# Editing a minibinder against carbon monoxide dehydrogenase

The target was a bacterial carbon monoxide dehydrogenase, or possibly one domain of it.

Target sequence: MRLDFSGAPEIAAPPDEVWKRLLDHEFVASVAPGVESVEPIDDRHFKVISGFGVGAVKVKFQLEVELSDVNPPKSLKMSAHGKAPGSGVEVSTTLEIEPLPPNRSRLKWSATSEVRGTVASVGARLLKGTAKKLTESFWDKFAARVGERSK

Starting binder: GEVEVNSVEDLKRLLEEVENSPMSEKELESLLGMLFVAMVRYVKYVRRRIEDEEEAEEKLDAYEKVHNEVLDRILEKLA

Predicted complex (target, then binder):
Amino acid sequence: MRLDFSGAPEIAAPPDEVWKRLLDHEFVASVAPGVESVEPIDDRHFKVISGFGVGAVKVKFQLEVELSDVNPPKSLKMSAHGKAPGSGVEVSTTLEIEPLPPNRSRLKWSATSEVRGTVASVGARLLKGTAKKLTESFWDKFAARVGERSK
Amino acid sequence: GEVEVNSVEDLKRLLEEVENSPMSEKELESLLGMLFVAMVRYVKYVRRRIEDEEEAEEKLDAYEKVHNEVLDRILEKLA
Repeated sequence: MRLDFSGAPEIAAPPDEVWKRLLDHEFVASVAPGVESVEPIDDRHFKVISGFGVGAVKVKFQLEVELSDVNPPKSLKMSAHGKAPGSGVEVSTTLEIEPLPPNRSRLKWSATSEVRGTVASVGARLLKGTAKKLTESFWDKFAARVGERSK
Repeated sequence: GEVEVNSVEDLKRLLEEVENSPMSEKELESLLGMLFVAMVRYVKYVRRRIEDEEEAEEKLDAYEKVHNEVLDRILEKLA
């Protein structure tokens, strides 16, 4: 199942600050819900372990993230490979920073997701709406947090 | 408290709880996981038990509407 989303939140920070935060693996990972650990592999590659609980039951989610097509301080591609029991997801996000002088930016993002396994059996309608909201929330939260740190 | 979601009515109760109760970040994250699991379970239930395609679509439409409201509220509080 293939899903496509995009957005362009405005950030109360100059382009160089937005760029710095996109490359900060701990910062990027901290925007996601349920993060339990972040393991750096190298400057463009890190792993995230997240946990989500329902009562006494917890589900672990492993996400491996790679940065490519890095064009400082303007654009990059963020590829994520996620695994959970019975399901897999691959997300490819292109990110472009548009300057909004004097001290603001717009982060243009475009994501393509491939979803497999038990999750895909839910069907496109409910999964697409949920994935859209989660992806938009992630980048909106990233944008807000970068703006707060730039104060 | 633990919330078990098996119906549109359960989702409506969850929405009220999210709107009216203070919740920690950890609690909201747990609800995200539960909401996803409940969605998968409900779709499987409808597809297995509801043979009339028009009736099945009506049930999924109703569930989706409230599911999206709950999700929106959780994400607003996590923002």

Every structure and binding effect here is a model prediction, and experiments might show something different.

## Around the target's Arg125 and Thr130

We began with Glu64→Lys + Asp72→Glu, and the binder's predicted hold on the target loosened drastically. Both positions lay on the binder's third helix, where Glu64 had formed a salt bridge with target Arg125, and Asp72 another with target Lys133. The variant could not be placed reliably at all. A lysine facing an arginine suggested charge repulsion, but the longer acid at 72 may also have mattered. The starting design remained the current lead.

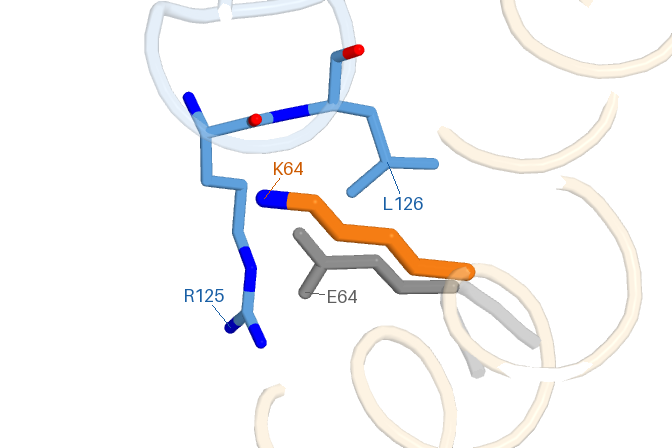
Glu64→Lys, laid onto the earlier design's pose near target Arg125 and Leu126, with the old side chain gray, the new one orange and target residues blue. Here and below, any dashes link polar atoms that lie close in one sampled model; the text counts only contacts that most of the models share.

In terms of predicted binding, Gly33→Ala + Asp61→Glu + Asp72→Glu made the binder far inferior to the current lead. Again, no trustworthy arrangement emerged. Gly33, on the binder's second helix, had just grazed target Phe52, while Asp61, on the third, had paired with target Arg125. Each edit added a carbon, so fit was a likelier problem than charge. Asp72→Glu had now appeared in two setbacks, though never alone.

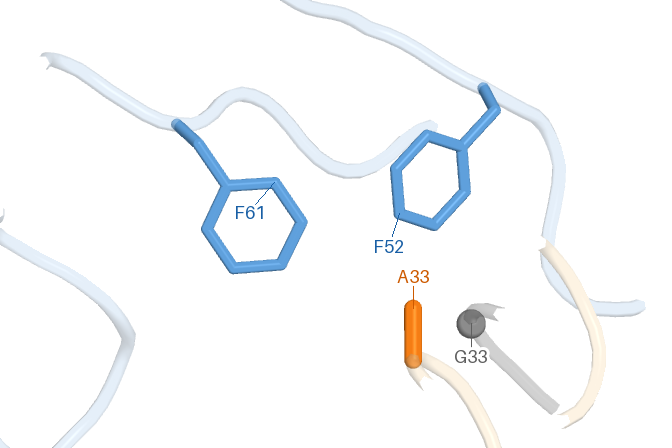
Gly33→Ala beside target Phe52 and Phe61.

In this model, His67→Tyr appeared to leave the binder better at binding the target. From the third helix, the histidine had hydrogen-bonded to target Thr130. Tyrosine kept that bond and also lay against target Leu126, which binder Tyr63 stopped touching. Nearby, binder Leu32 reached target Leu134, and binder Phe36 reached target Leu127 and Thr130. The larger ring probably suited a spot with both a hydroxyl partner and a greasy neighbor. This became the current lead.

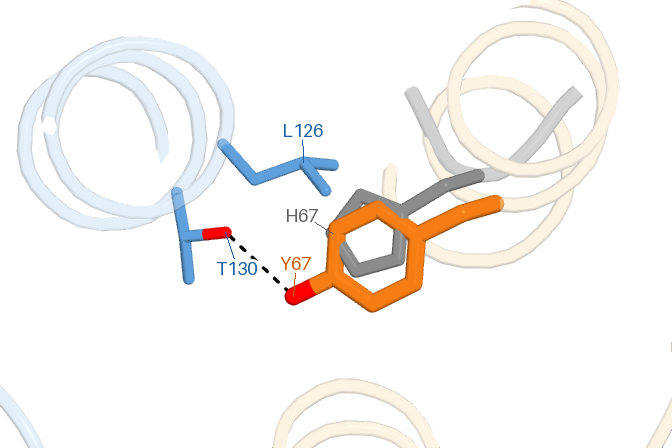
His67→Tyr with target Leu126 and Thr130.

With Glu64→Val, the modelled hold loosened sharply. Glutamate had rested against target Arg125 and Leu126 while pairing with the arginine's charge, and valine kept only the leucine contact. Binder Ser30 and Phe36 also came away from target Gly53 and Thr130, respectively. Because this edit stood alone, we could infer that position 64 needed something a short, branched, nonpolar side chain lacked, most likely a polar tip for the arginine.

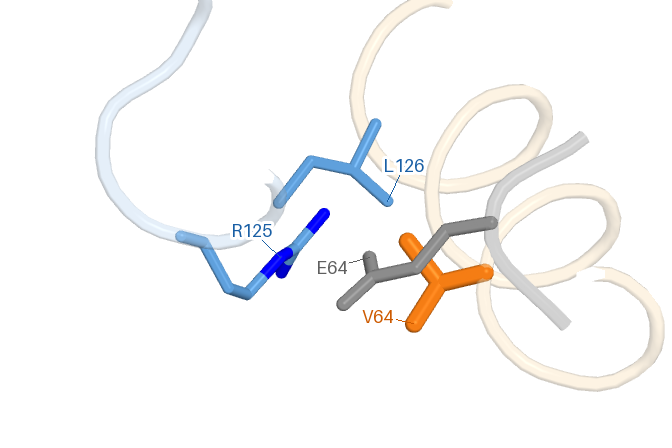
Glu64→Val with target Arg125 and Leu126.

## The second helix and its neighbors

For predicted binding, Ser30→Trp put the binder about on par with the current lead. The serine, on the second helix, had sat against Gly53 in a target loop, and the much larger tryptophan found only that same partner. There was apparently room for bulk here but little reward for it, so we stayed with serine.

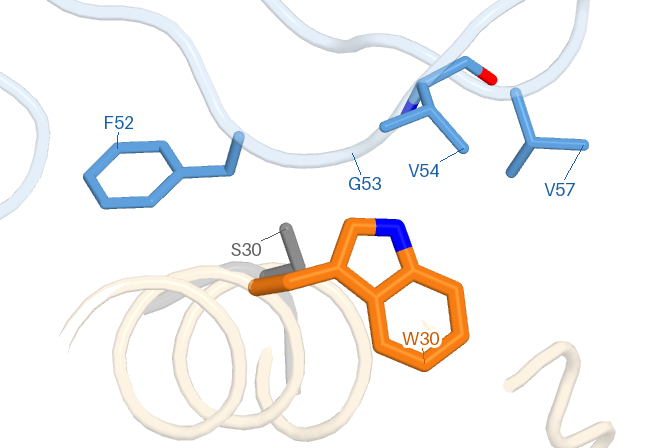
Ser30→Trp beside target Phe52, Gly53, Val54 and Val57.

In the model, Glu25→Tyr + Leu32→Thr seemed to leave the binder worse at binding. At 25, on the second helix, tyrosine turned a glancing contact with target Lys141 into a hydrogen bond. But where binder Leu32 had nestled against target Pro33 and Leu134, the smaller, more polar threonine only brushed Leu134. Binder Ser30 also left target Gly53, and binder Leu78 lost its backbone hydrogen bond to Lys141. The lost packing plausibly outweighed the new bond, though the edits were not separated.

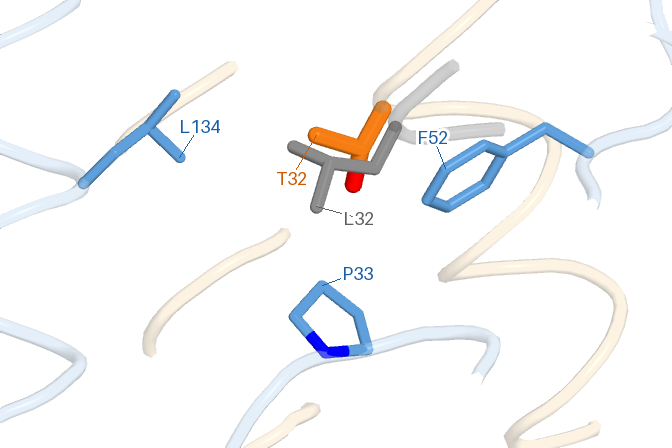
Leu32→Thr with target Pro33, Phe52 and Leu134.

With Phe36→Ile + Glu64→Gln, the computed hold was essentially unchanged, and so was the current lead. Binder Phe36 had spanned target Val119, Leu127 and Thr130, whereas isoleucine reached only Thr130, and binder Met39 slipped off target Val122. Glutamine kept the packing against target Arg125 and Leu126, replacing the salt bridge with a hydrogen bond. Set beside valine, that suggested length and polarity mattered more at 64 than a full negative charge.

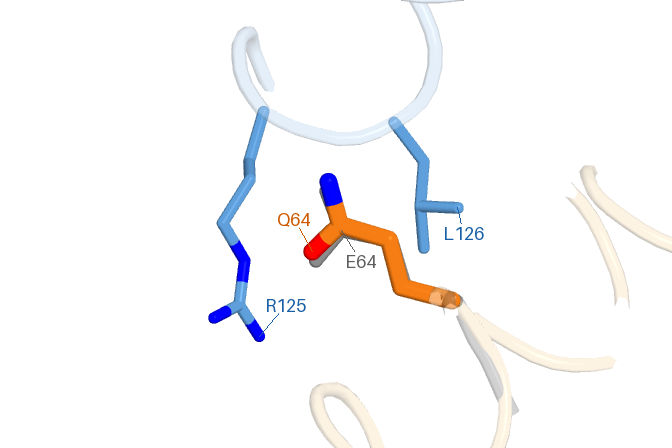
Glu64→Gln with target Arg125 and Leu126.

## The faces toward target Lys133 and Val122

As to predicted binding, Asn68→Gln + Leu71→Ile left the binder well below the current lead. Both edits were on the third helix. Glutamine still leaned on target Lys133, as asparagine had. Leucine had touched both Thr130 and Lys133, but isoleucine kept only the lysine, and binder Ser30 and Phe36 again lost target Gly53 and Thr130. Branching close to the backbone may have spoiled the fit at 71, although such modest contact changes hardly explained so large a drop.

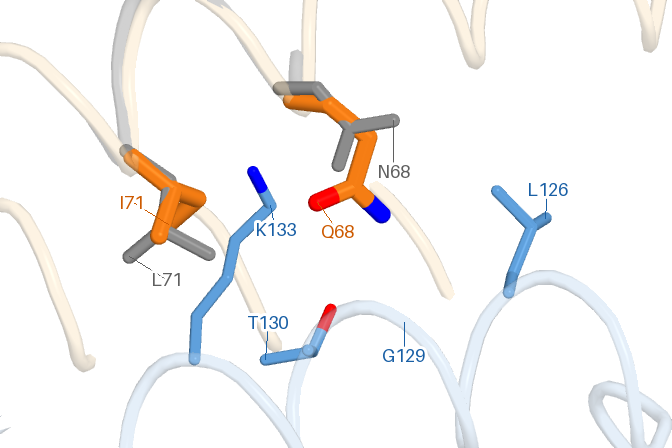
Asn68→Gln + Leu71→Ile with target Leu126, Gly129, Thr130 and Lys133.

In this model, Met39→Gln + Lys44→Glu + Asn68→Lys appeared to leave the binder much worse at binding, with no dependable position on the target. On the second helix, Met39 had covered target Val122 and Leu126, and Lys44 had skimmed target Thr118 and Ser121. Binder Asn68 had rested on target Lys133. A polar amide on a hydrophobic patch and a lysine beside a lysine were both plausible culprits, and we could not exclude the charge reversal at 44.

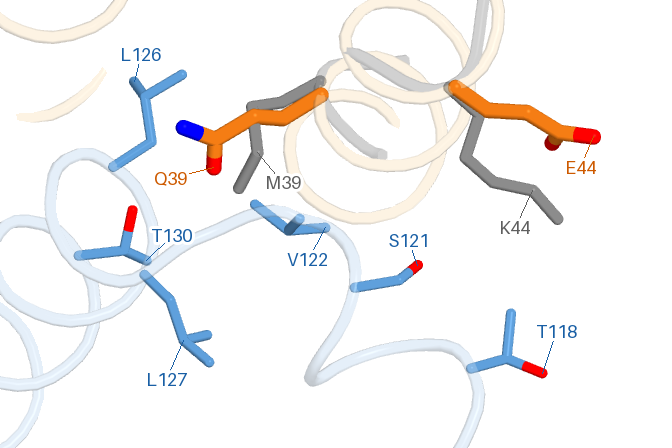
Met39→Gln + Lys44→Glu, laid onto the earlier design's pose near target Thr118, Ser121, Val122 and Leu126.

With Glu2→Asp + Phe36→Tyr + Leu75→Met, the predicted hold loosened greatly. The binder's loop residue 2 gave up a faint touch on target Val57. Tyrosine at 36 abandoned phenylalanine's partners for target Val59, Ala84 and Pro85, hydrogen-bonding to Ser87 and the Pro85 backbone. On the third helix, Leu75 had contacted target Lys133, Leu134 and Ser137, but methionine held only Leu134. Binder Leu32 and Leu78 lost their links to target Leu134 and Lys141. The new hydrogen bonds may have come at the cost of how both helices were seated.

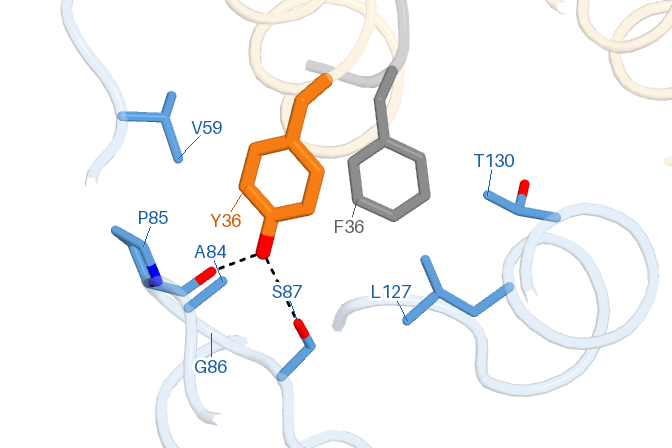
Phe36→Tyr with target Val59, Ala84, Pro85, Ser87, Leu127 and Thr130.

In terms of computed binding, Met34→Asn + Phe36→Leu made the binder superior to the current lead, which it replaced. Binder Met34 had had no consistent partner, while asparagine came lightly alongside target Gly53 and Val54. Leucine traded phenylalanine's broad packing for slight contact with target Thr130 and Leu134, and binder Glu57 lost its salt bridge to target Arg125. These contacts did not explain the gain. As with isoleucine earlier, however, the ring at 36 looked dispensable.

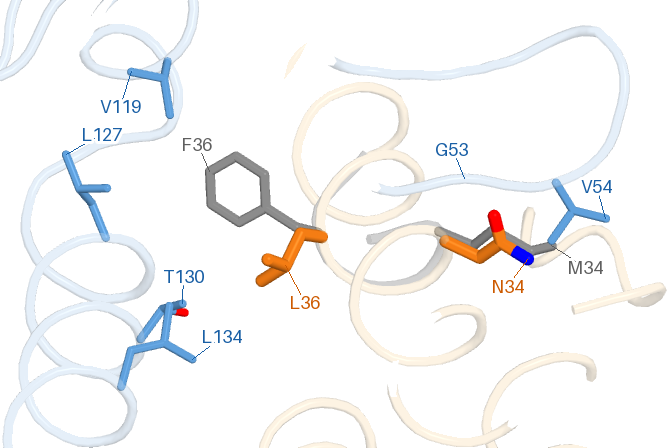
Met34→Asn + Phe36→Leu with target Gly53, Val54, Val119, Leu127, Thr130 and Leu134.

## The target's loops and the rim near Arg125

In the model, Glu29→Asp + Asp61→Asn seemed to leave the binder no better or worse at binding, and we carried neither forward. The shorter acid at 29, on the second helix, still lay against target Pro33. Asparagine at 61 swapped the salt bridge to target Arg125 for a hydrogen bond, while binder Leu78 lost its backbone bond to target Lys141. Once again, the arginine appeared to accept a neutral amide in place of one of its acidic partners.

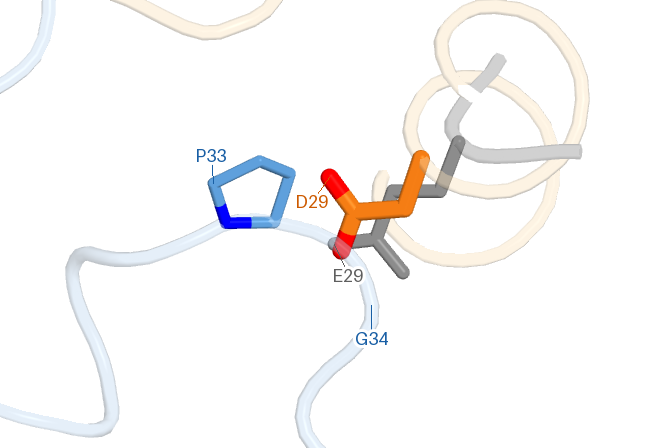
Glu29→Asp with target Pro33 and Gly34.

With Ser21→Thr + Ser30→Asp, the predicted hold stayed about the same. Position 21, in a binder loop, had no lasting target contact either way. Binder Ser30 had by now been only grazing target Gly53 and Val54, whereas aspartate settled against Gly53 and hydrogen-bonded to its backbone. Binder Arg47 gained a bond to the target Val122 backbone, and binder Glu57 rejoined target Arg125. The extra contacts brought no clear benefit, so the current lead stood.

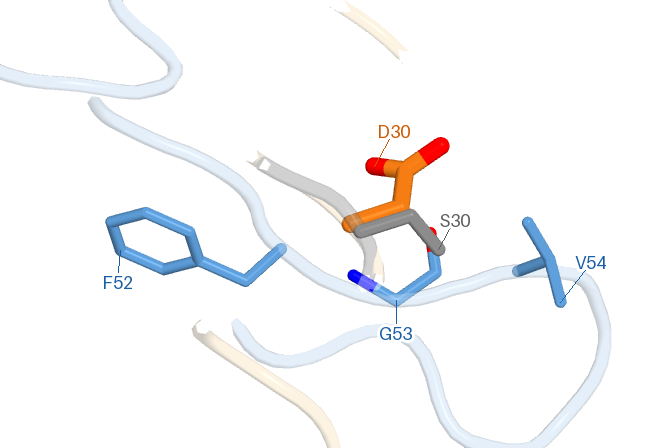
Ser30→Asp with target Phe52, Gly53 and Val54.

For modelled binding, Ser30→Asn + Leu60→Ile lifted the binder above the current lead, and both edits were kept. Asparagine bonded to the target Gly53 backbone, as aspartate had, but packed against Val54 as well as Gly53. On the third helix, isoleucine just reached target Leu126, which leucine had not. Binder Arg47 gained a bond to the target Ser121 backbone, while binder Glu64 stopped packing against target Arg125. A neutral amide may have suited the uncharged loop, though the isoleucine could also have contributed.

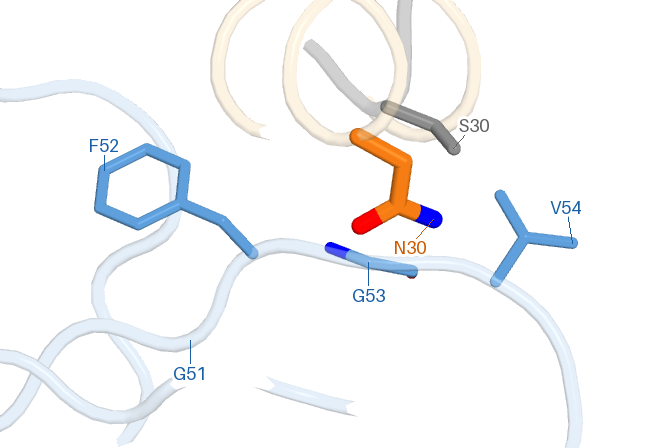
Ser30→Asn with target Gly51, Phe52, Gly53 and Val54.

In this model, Lys26→Arg + Ala38→Gly + Arg47→Lys appeared to leave the binder better at binding, giving us a new current lead. All were on the second helix. Arginine at 26 brushed target Gly51, where lysine had made no regular contact, and position 38 engaged the target in neither form. Arg47 had hydrogen-bonded to the backbone of target Ser121 and Val122, and lysine kept only the Ser121 bond. Nothing in these contacts clearly accounted for the improvement.

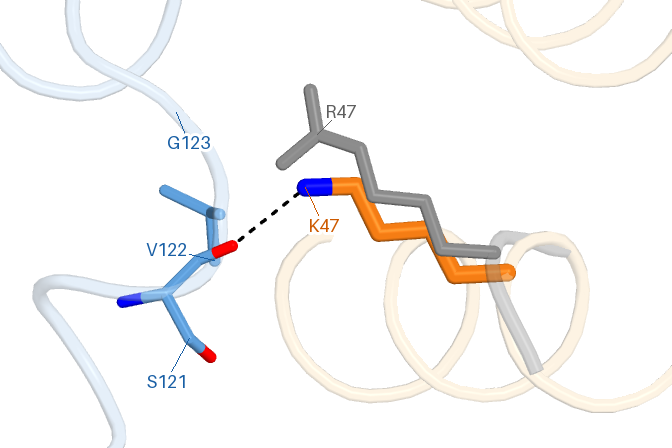
Arg47→Lys with target Ser121, Val122 and Gly123.

With Arg26→Ile + Leu36→Ile + Glu64→Asp, the predicted hold loosened. Binder position 26 lost its touch on target Gly51, while isoleucine at 36 pressed on target Thr130. Aspartate kept the Arg125 salt bridge and the Leu126 contact, but no longer lay along the arginine. Binder Glu57 regained its bridge to Arg125, and binder Asn34 bonded to the target Gly53 backbone. Yet binder Asn30 came off target Val54, and binder Asn34 and Val37 came off target Val57. Shorter reach at 64 or poorer loop packing could each have been responsible, and we kept none of these edits.

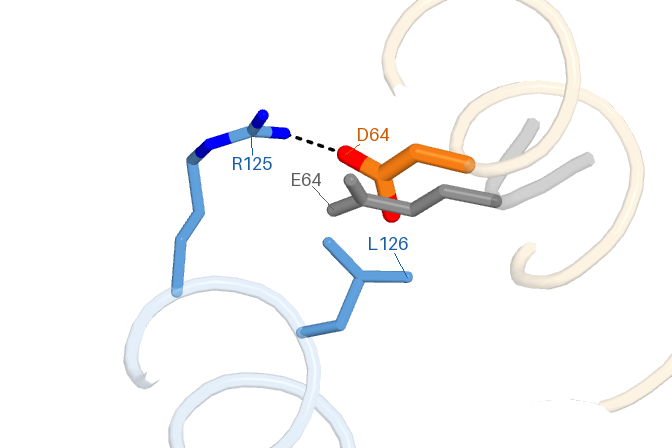
Glu64→Asp with target Arg125 and Leu126.

## What this target wants from a binder

The best design overall carried Lys26→Arg + Ser30→Asn + Met34→Asn + Phe36→Leu + Ala38→Gly + Arg47→Lys + Leu60→Ile + His67→Tyr. It was predicted to bind far better than the starting design, with a confidently modelled interface.

Its sequence was: GEVEVNSVEDLKRLLEEVENSPMSERELENLLGNLLVGMVRYVKYVKRRIEDEEEAEEKIDAYEKVYNEVLDRILEKLA

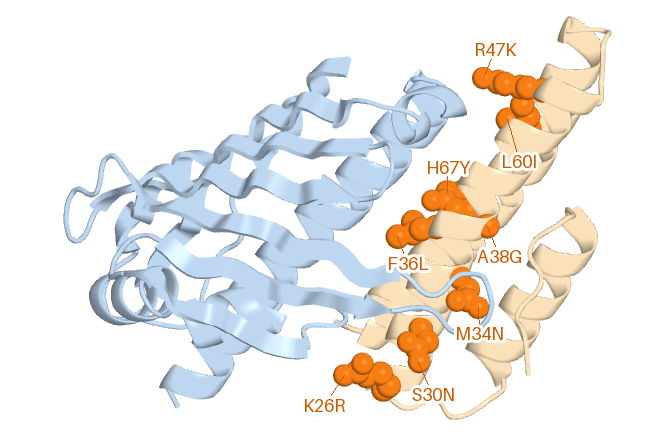
The whole final complex, with the target pale blue, the binder pale orange and the side chains that differ from the start as orange spheres.

The predictions favored hydrophobic side chains along the target's helices: binder Met39, Val40 and Val43 around Val122, Leu71 against Thr130, and Leu32 and Leu75 against Leu134. Tyrosine at 67, combining packing with a hydrogen bond, was the only gain traced to a single edit. At the target's Gly53 to Val57 loop, the favored design placed small amides, Asn30 and Asn34, along with Val37.

Around that core, the predictions favored polar partners for the target's positive charges: binder Asp61 and Glu64 for Arg125, Asp72 for Lys133, and Glu25 for Lys141 and Arg145. Amides appeared tolerable at 61 and 64, and binder Lys47 supplied a hydrogen bond to the target's backbone.

The clearest thing to avoid was valine at 64. With less certainty, since the edits came in groups, the predictions also disfavored lysine at 64 or 68, polar replacements at 32 or 39, tyrosine at 36, and even conservative swaps at 68, 71, 72 and 75, where the binder met target Lys133.